The target is 6-carboxy-5,6,7,8-tetrahydropterin synthase: MEIRLDGWRLNLTFAAAHFIADYSKCSRLHGHSYAVSIVIKGEPKKGIILDFVELKNKIRQIIEELDHKVIIPTKGEIKINMGENEIEVKHREKRFIFPKEDCAFIPTESSSAENLASYILQKFLESFVPPSNIEEVGIGVDEGYGQGAWAWRKIK

The starting design is a 64-residue minibinder: MDQEVLQLAIKTMQKVRSKEMFRALKKVYDRFTDLSDKGELTEKDKKELLRAFEKLLREAEAAN

The target site comprises strand residues Ile80, Met82, Glu86, Ile87, Cys103 and Phe105, loop residues Thr74, Lys75, Gly83, Glu84 and Pro107, and helical Lys100. Throughout, residues numbered 74 or higher are the target's, and lower numbers are the binder's. All structures and outcomes are computed rather than measured, and may be mistaken.

Does Gln7→Ser damage the interface, given that Gln7, in the binder's first helix, hydrogen-bonds to Thr74 and rests against Pro107? Yes, predicted binding suffers, and the starting design remains the running best. Serine keeps both contacts, but the binder shifts. Gln3 loses its hold on Thr74, which may outweigh new salt bridges from Glu4 to Lys75 and Arg23 to Glu84.

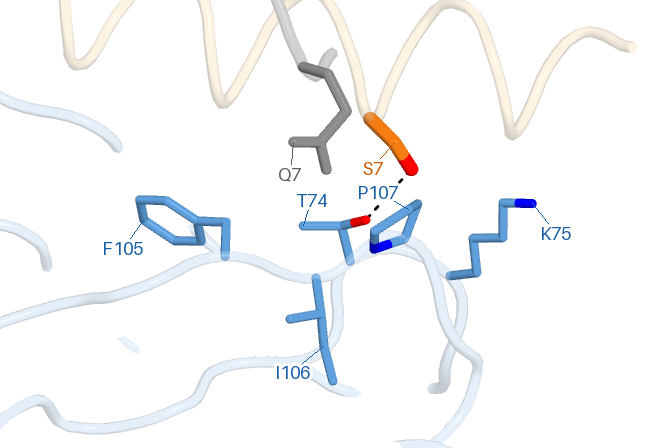
Gln7→Ser near Thr74 and Pro107, with the old side chain gray, the new one orange and target residues blue. The close-ups each come from a single predicted structure, whose polar contacts are dashed; some don't hold up in repeat predictions, and the text doesn't count them.

Ala9, in the first helix, only grazes Met82. Would you agree that the Ala9→Val mutant is a better binder than the running best? No, it is predicted to bind worse and is dropped. It has no reliable modelled placement on the target, so contacts cannot explain why.

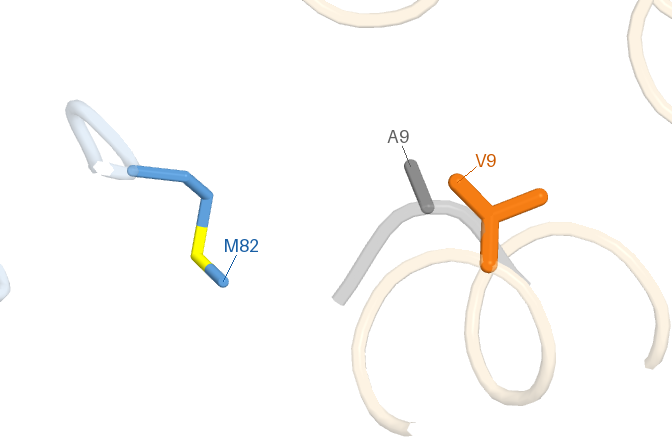
Ala9→Val beside target Met82.

Met13, in the first helix, lies against Met82, Ile87 and Lys100, and its backbone hydrogen-bonds to Lys100. Does Met13→Trp tend to improve or spoil binding? It is predicted to improve it, and becomes the running best. Tryptophan keeps those contacts, reaches Glu86 and Phe105, and hydrogen-bonds to the Gly83 backbone. Its broad ring probably fills this largely nonpolar patch better, outweighing Gln14's lost contacts with Lys100, Cys103 and Phe105.

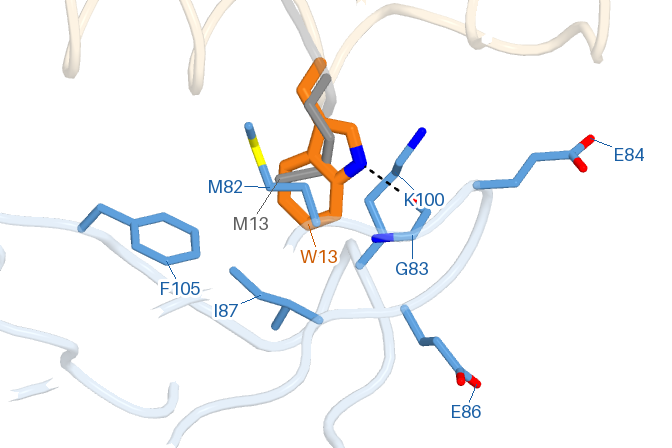
Met13→Trp among target Met82, Gly83, Ile87, Lys100 and Phe105.

Trp13 now covers that patch, while Phe22, in the second helix, touches Met82, Gly83 and Glu84. Briefly: Trp13→Lys + Phe22→His and binding? The pair greatly impairs predicted binding and is discarded. No dependable arrangement of the complex emerges. Lost nonpolar surface is a plausible cause, but this mutant cannot separate the two substitutions.

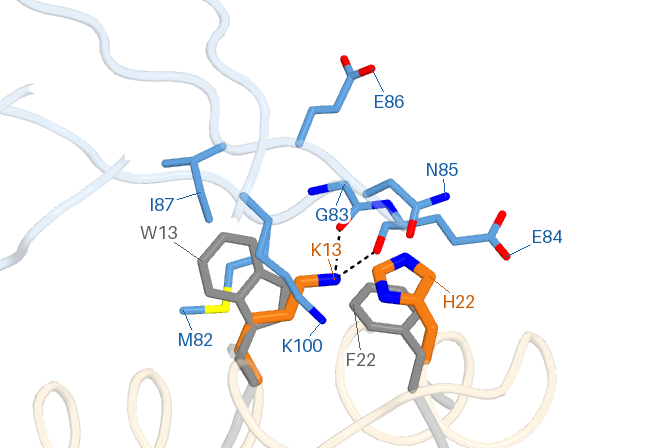
Trp13→Lys + Phe22→His near target Met82, Glu84, Ile87 and Lys100.

Does Trp13→Asp, replacing the ring that spans Met82, Ile87 and Phe105, weaken or strengthen the binder's grip? It sharply weakens the predicted grip, so tryptophan stays. Aspartate still touches Met82 and forms a salt bridge with Lys100, but loses Gly83, Glu86, Ile87 and Phe105. The Val16 backbone also releases Lys100. A charge pair apparently cannot replace the ring's packing.

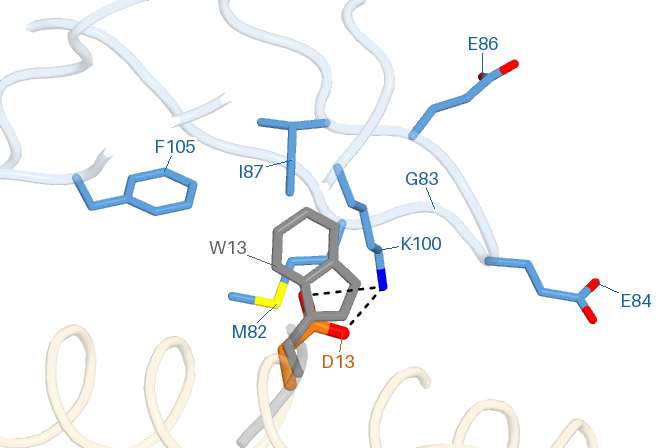
Trp13→Asp among target Met82, Ile87, Lys100 and Phe105.

Lys19, in the second helix, leans on Glu84. What does Lys19→Thr do to binding? Nothing notable; predicted binding holds steady, and lysine stays. Threonine keeps the contact and hydrogen-bonds to Glu84 through both side chain and backbone. These bonds may merely replace ones made with water.

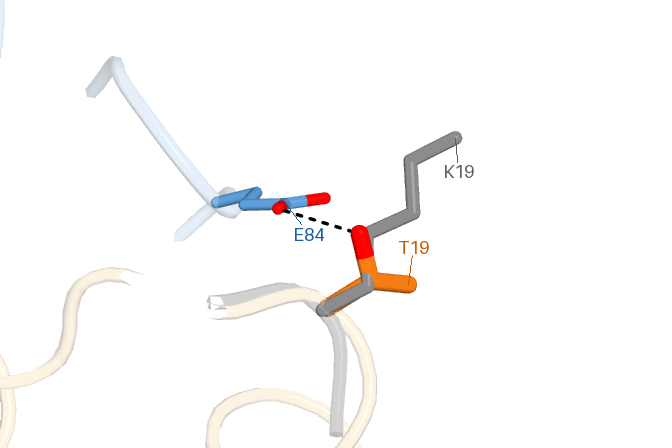
Lys19→Thr beside target Glu84.

Leu6, in the first helix, touches Thr74, and Phe22 lies along Met82, Gly83 and Glu84. Does Leu6→Asp + Phe22→Tyr damage the interface? Yes, binding is expected to suffer, and the pair is set aside. Tyr22 hydrogen-bonds to the Met82 and Glu84 backbones, but Asp6 makes no lasting contact, and Gln3 trades Thr74 for a bond to the Lys75 backbone. Loosening around Thr74 may be the cost, though neither substitution is tested alone.

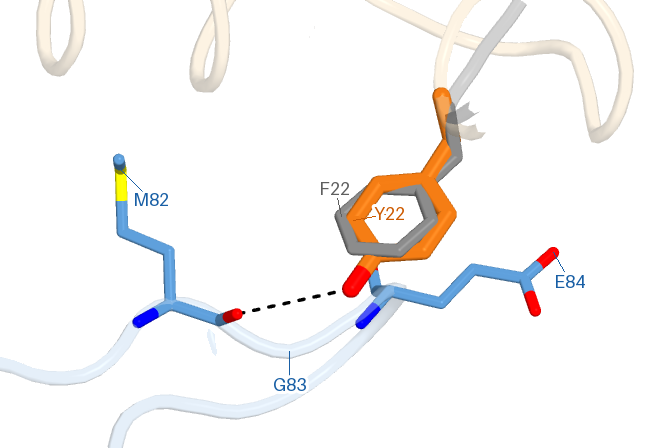
Phe22→Tyr beside target Met82, Gly83 and Glu84.

Suppose Gln7→Phe, replacing the glutamine that bonds to Thr74 and touches Pro107, is claimed to beat the running best. Agree or disagree? Disagree; predicted binding is about equal, so glutamine stays. The ring lies across Thr74, Phe105, Ile106 and Pro107, and this wider packing may just offset the lost hydrogen bond.

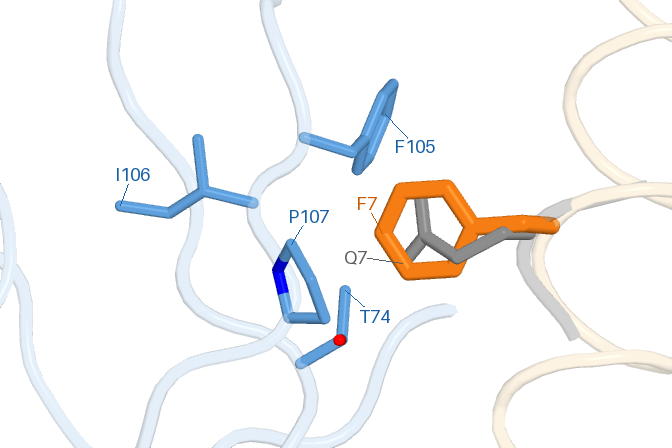
Gln7→Phe near target Thr74, Phe105, Ile106 and Pro107.

Leu25, in the second helix, has no consistent contact with the target. Does Leu25→Phe improve or spoil binding? It improves predicted binding and joins Trp13 in the running best. Phenylalanine reaches Met82, and Ile10 also settles against that residue. Methionine's flexible, sulfur-containing side chain pairs well with aromatic rings, so enclosing it more fully probably explains the gain.

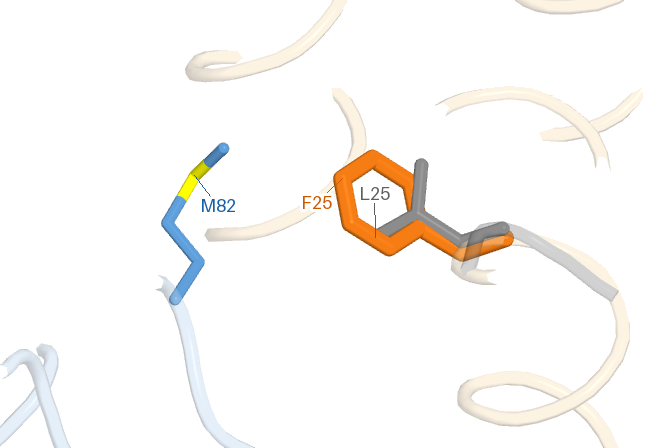
Leu25→Phe beside target Met82.

In this design Trp13 touches Met82, Ile87, Lys100 and Phe105, with hydrogen bonds to Gly83 and Lys100. In brief, how does Trp13→Gln affect binding? It severely impairs predicted binding and is not kept. Glutamine preserves both hydrogen bonds yet loses Ile87 and Phe105, while Gln7 slips off Pro107. This suggests that the bonds are insufficient without the ring's nonpolar bulk.

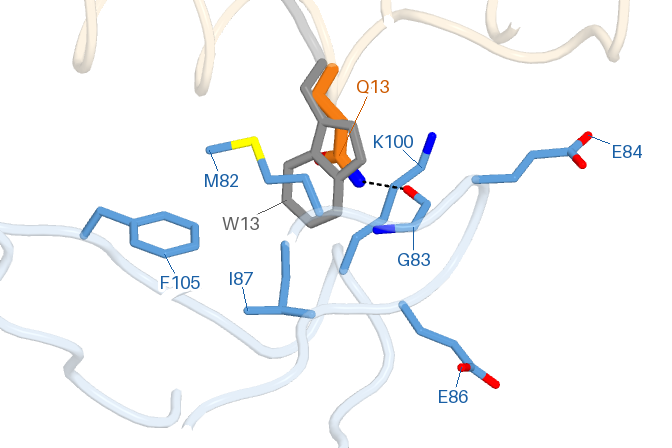
Trp13→Gln among target Gly83, Ile87, Lys100 and Phe105.

Ile10, in the first helix, sits against Met82 and Phe105, while Ser18, in the following loop, just brushes Glu84. Does Ile10→Leu + Ser18→His weaken or strengthen the grip? Neither; the modelled grip is essentially unchanged, and the running best stands. Leucine adds Ile80, histidine stays peripheral, and Gln14 regains Lys100, but Phe22 leaves Met82. The gains and losses may cancel.

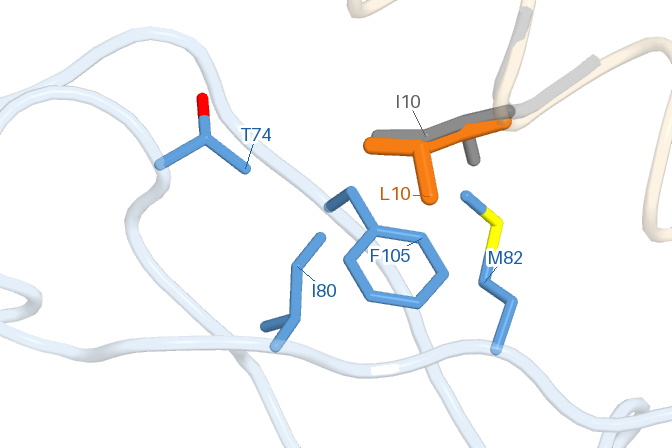
Ile10→Leu near target Ile80, Met82 and Phe105.

What does Trp13→Lys alone do to binding, replacing the ring against Met82, Ile87, Lys100 and Phe105? It greatly weakens predicted binding, so Trp13 remains. Again there is no trustworthy placement to inspect, but lysine evidently needs no change at position 22 to do harm. Its positive charge probably suits neither the nonpolar patch nor nearby Lys100.

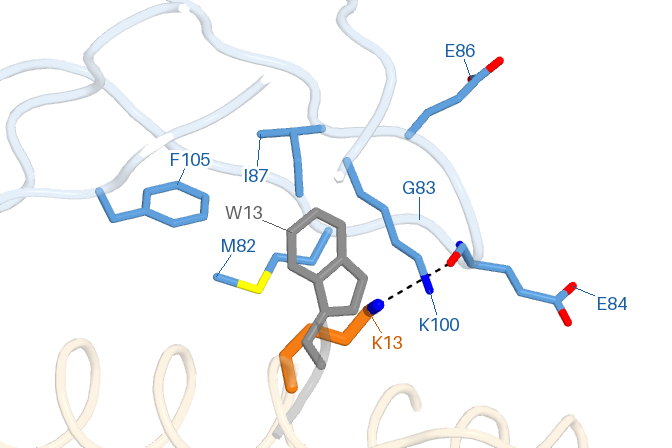
Trp13→Lys among target Met82, Ile87, Lys100 and Phe105.

Can you tell whether Phe25→Pro, replacing the second helix's ring at Met82, damages the interface? Yes, predicted binding suffers badly, and Phe25 is retained. Proline makes no stable target contact, and new polar links, including a salt bridge from Asp37 to Lys79, do not compensate. Besides removing packing, proline may distort the helix because it lacks a backbone amide hydrogen.

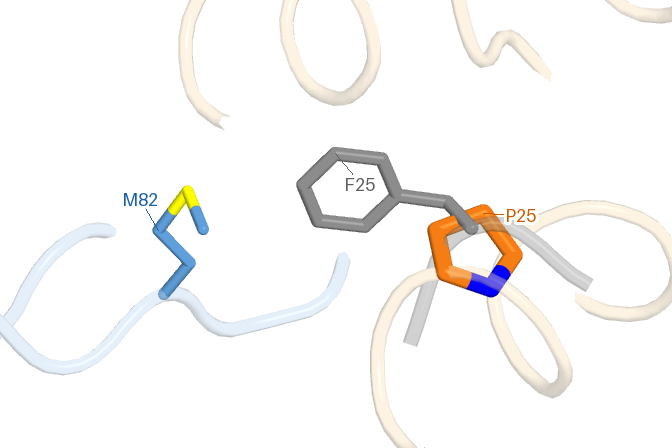
Phe25→Pro beside target Met82.

Gln7 still bonds to Thr74 and touches Pro107, and Phe22 contacts Met82, Gly83 and Glu84. Would you agree that Gln7→Met + Phe22→Tyr outdoes the running best? Yes, it is predicted to bind better, and both substitutions carry forward. Methionine spreads over Thr74, Phe105 and Pro107. Tyrosine keeps Gly83 and Glu84 and exchanges packing against Met82 for a hydrogen bond to its backbone. Either the flexible nonpolar chain or the added hydroxyl could help, and their shares are unknown.

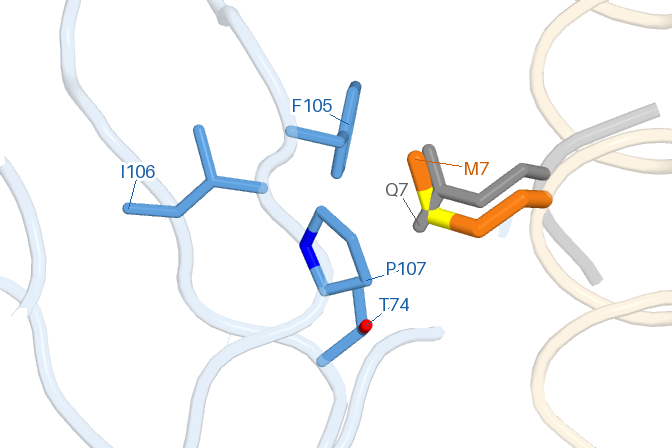
Gln7→Met near target Thr74, Phe105 and Pro107.

With Met7 on Thr74, Phe105 and Pro107, and Gln14 of the same helix only skimming Lys100, Cys103 and Phe105, does Met7→Trp + Gln14→Asp improve or spoil binding? It is expected to worsen it, so neither is kept. Tryptophan touches Phe105, Ile106 and Pro107, but positions 3, 6 and 7 all stop packing against Thr74. Asp14 scarcely reaches Lys100, while Arg17 brings a like charge close to it. Lost packing and repulsion could both contribute.

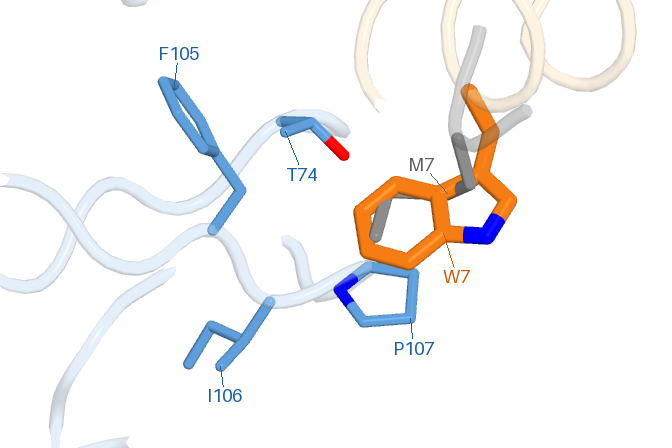
Met7→Trp near target Thr74, Phe105, Ile106 and Pro107.

Ile10 now nestles among Ile80, Met82 and Phe105, and Phe25 rests on Met82. Briefly: Ile10→Gln + Phe25→Trp and binding? The pair strongly impairs predicted binding and is rejected. Trp25 still touches Met82. Gln10 keeps Met82 and Phe105 but swaps Ile80 for Thr74, from which Gln3 detaches. A polar amide may sit poorly in this nonpolar spot, or the larger ring may displace the binder; the mutant cannot distinguish these.

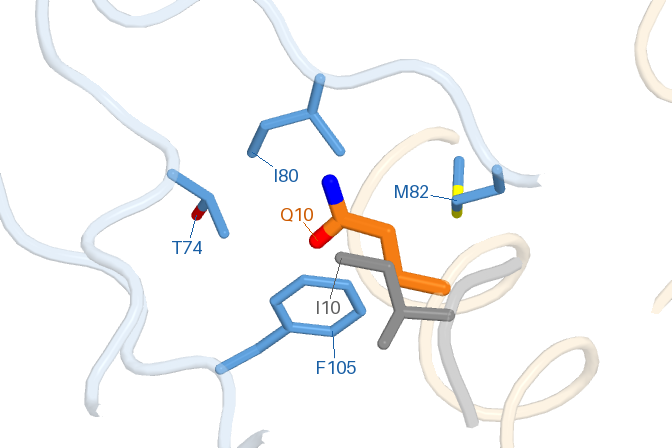
Ile10→Gln near target Thr74, Ile80, Met82 and Phe105.

The best design overall, predicted to bind far better than the start, carries Gln7→Met + Met13→Trp + Phe22→Tyr + Leu25→Phe: MDQEVLMLAIKTWQKVRSKEMYRAFKKVYDRFTDLSDKGELTEKDKKELLRAFEKLLREAEAAN

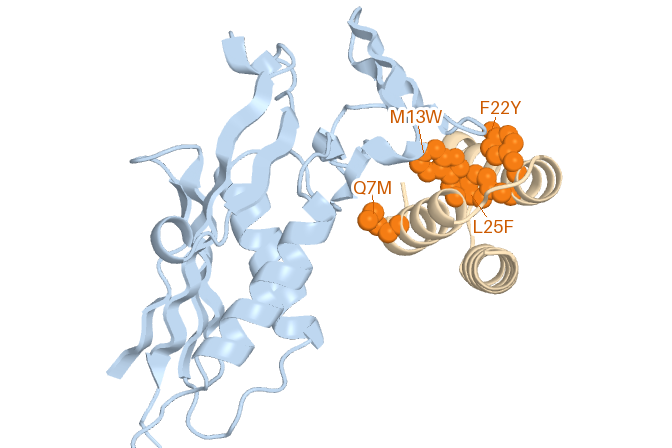
The final complex, with the target pale blue, the binder pale orange and side chains that differ from the start as orange spheres.

The predictions favor a binder that surrounds target Met82 and covers Ile87 and Phe105 with nonpolar side chains. The clearest preferences are tryptophan at position 13, combining broad packing with a bond to Gly83, and phenylalanine at 25, reaching Met82. Aliphatic Ile10 and aromatic Tyr29 complete that enclosure. Flexible methionine at 7 and hydrogen-bonding tyrosine at 22 are favored as a pair. At the edges, Gln3 and Leu6 hold Thr74, and the Val16 backbone holds Lys100.

The predictions disfavor charged or smaller polar residues at 13, proline at 25, valine at 9 and serine at 7. Polar replacements at 6 and 10, and tryptophan at 7, are suspect but appear only alongside other substitutions. Every mutant seen to loosen Gln3 from Thr74 fares worse, and extra hydrogen bonds or salt bridges do not appear to repay lost packing at the nonpolar center.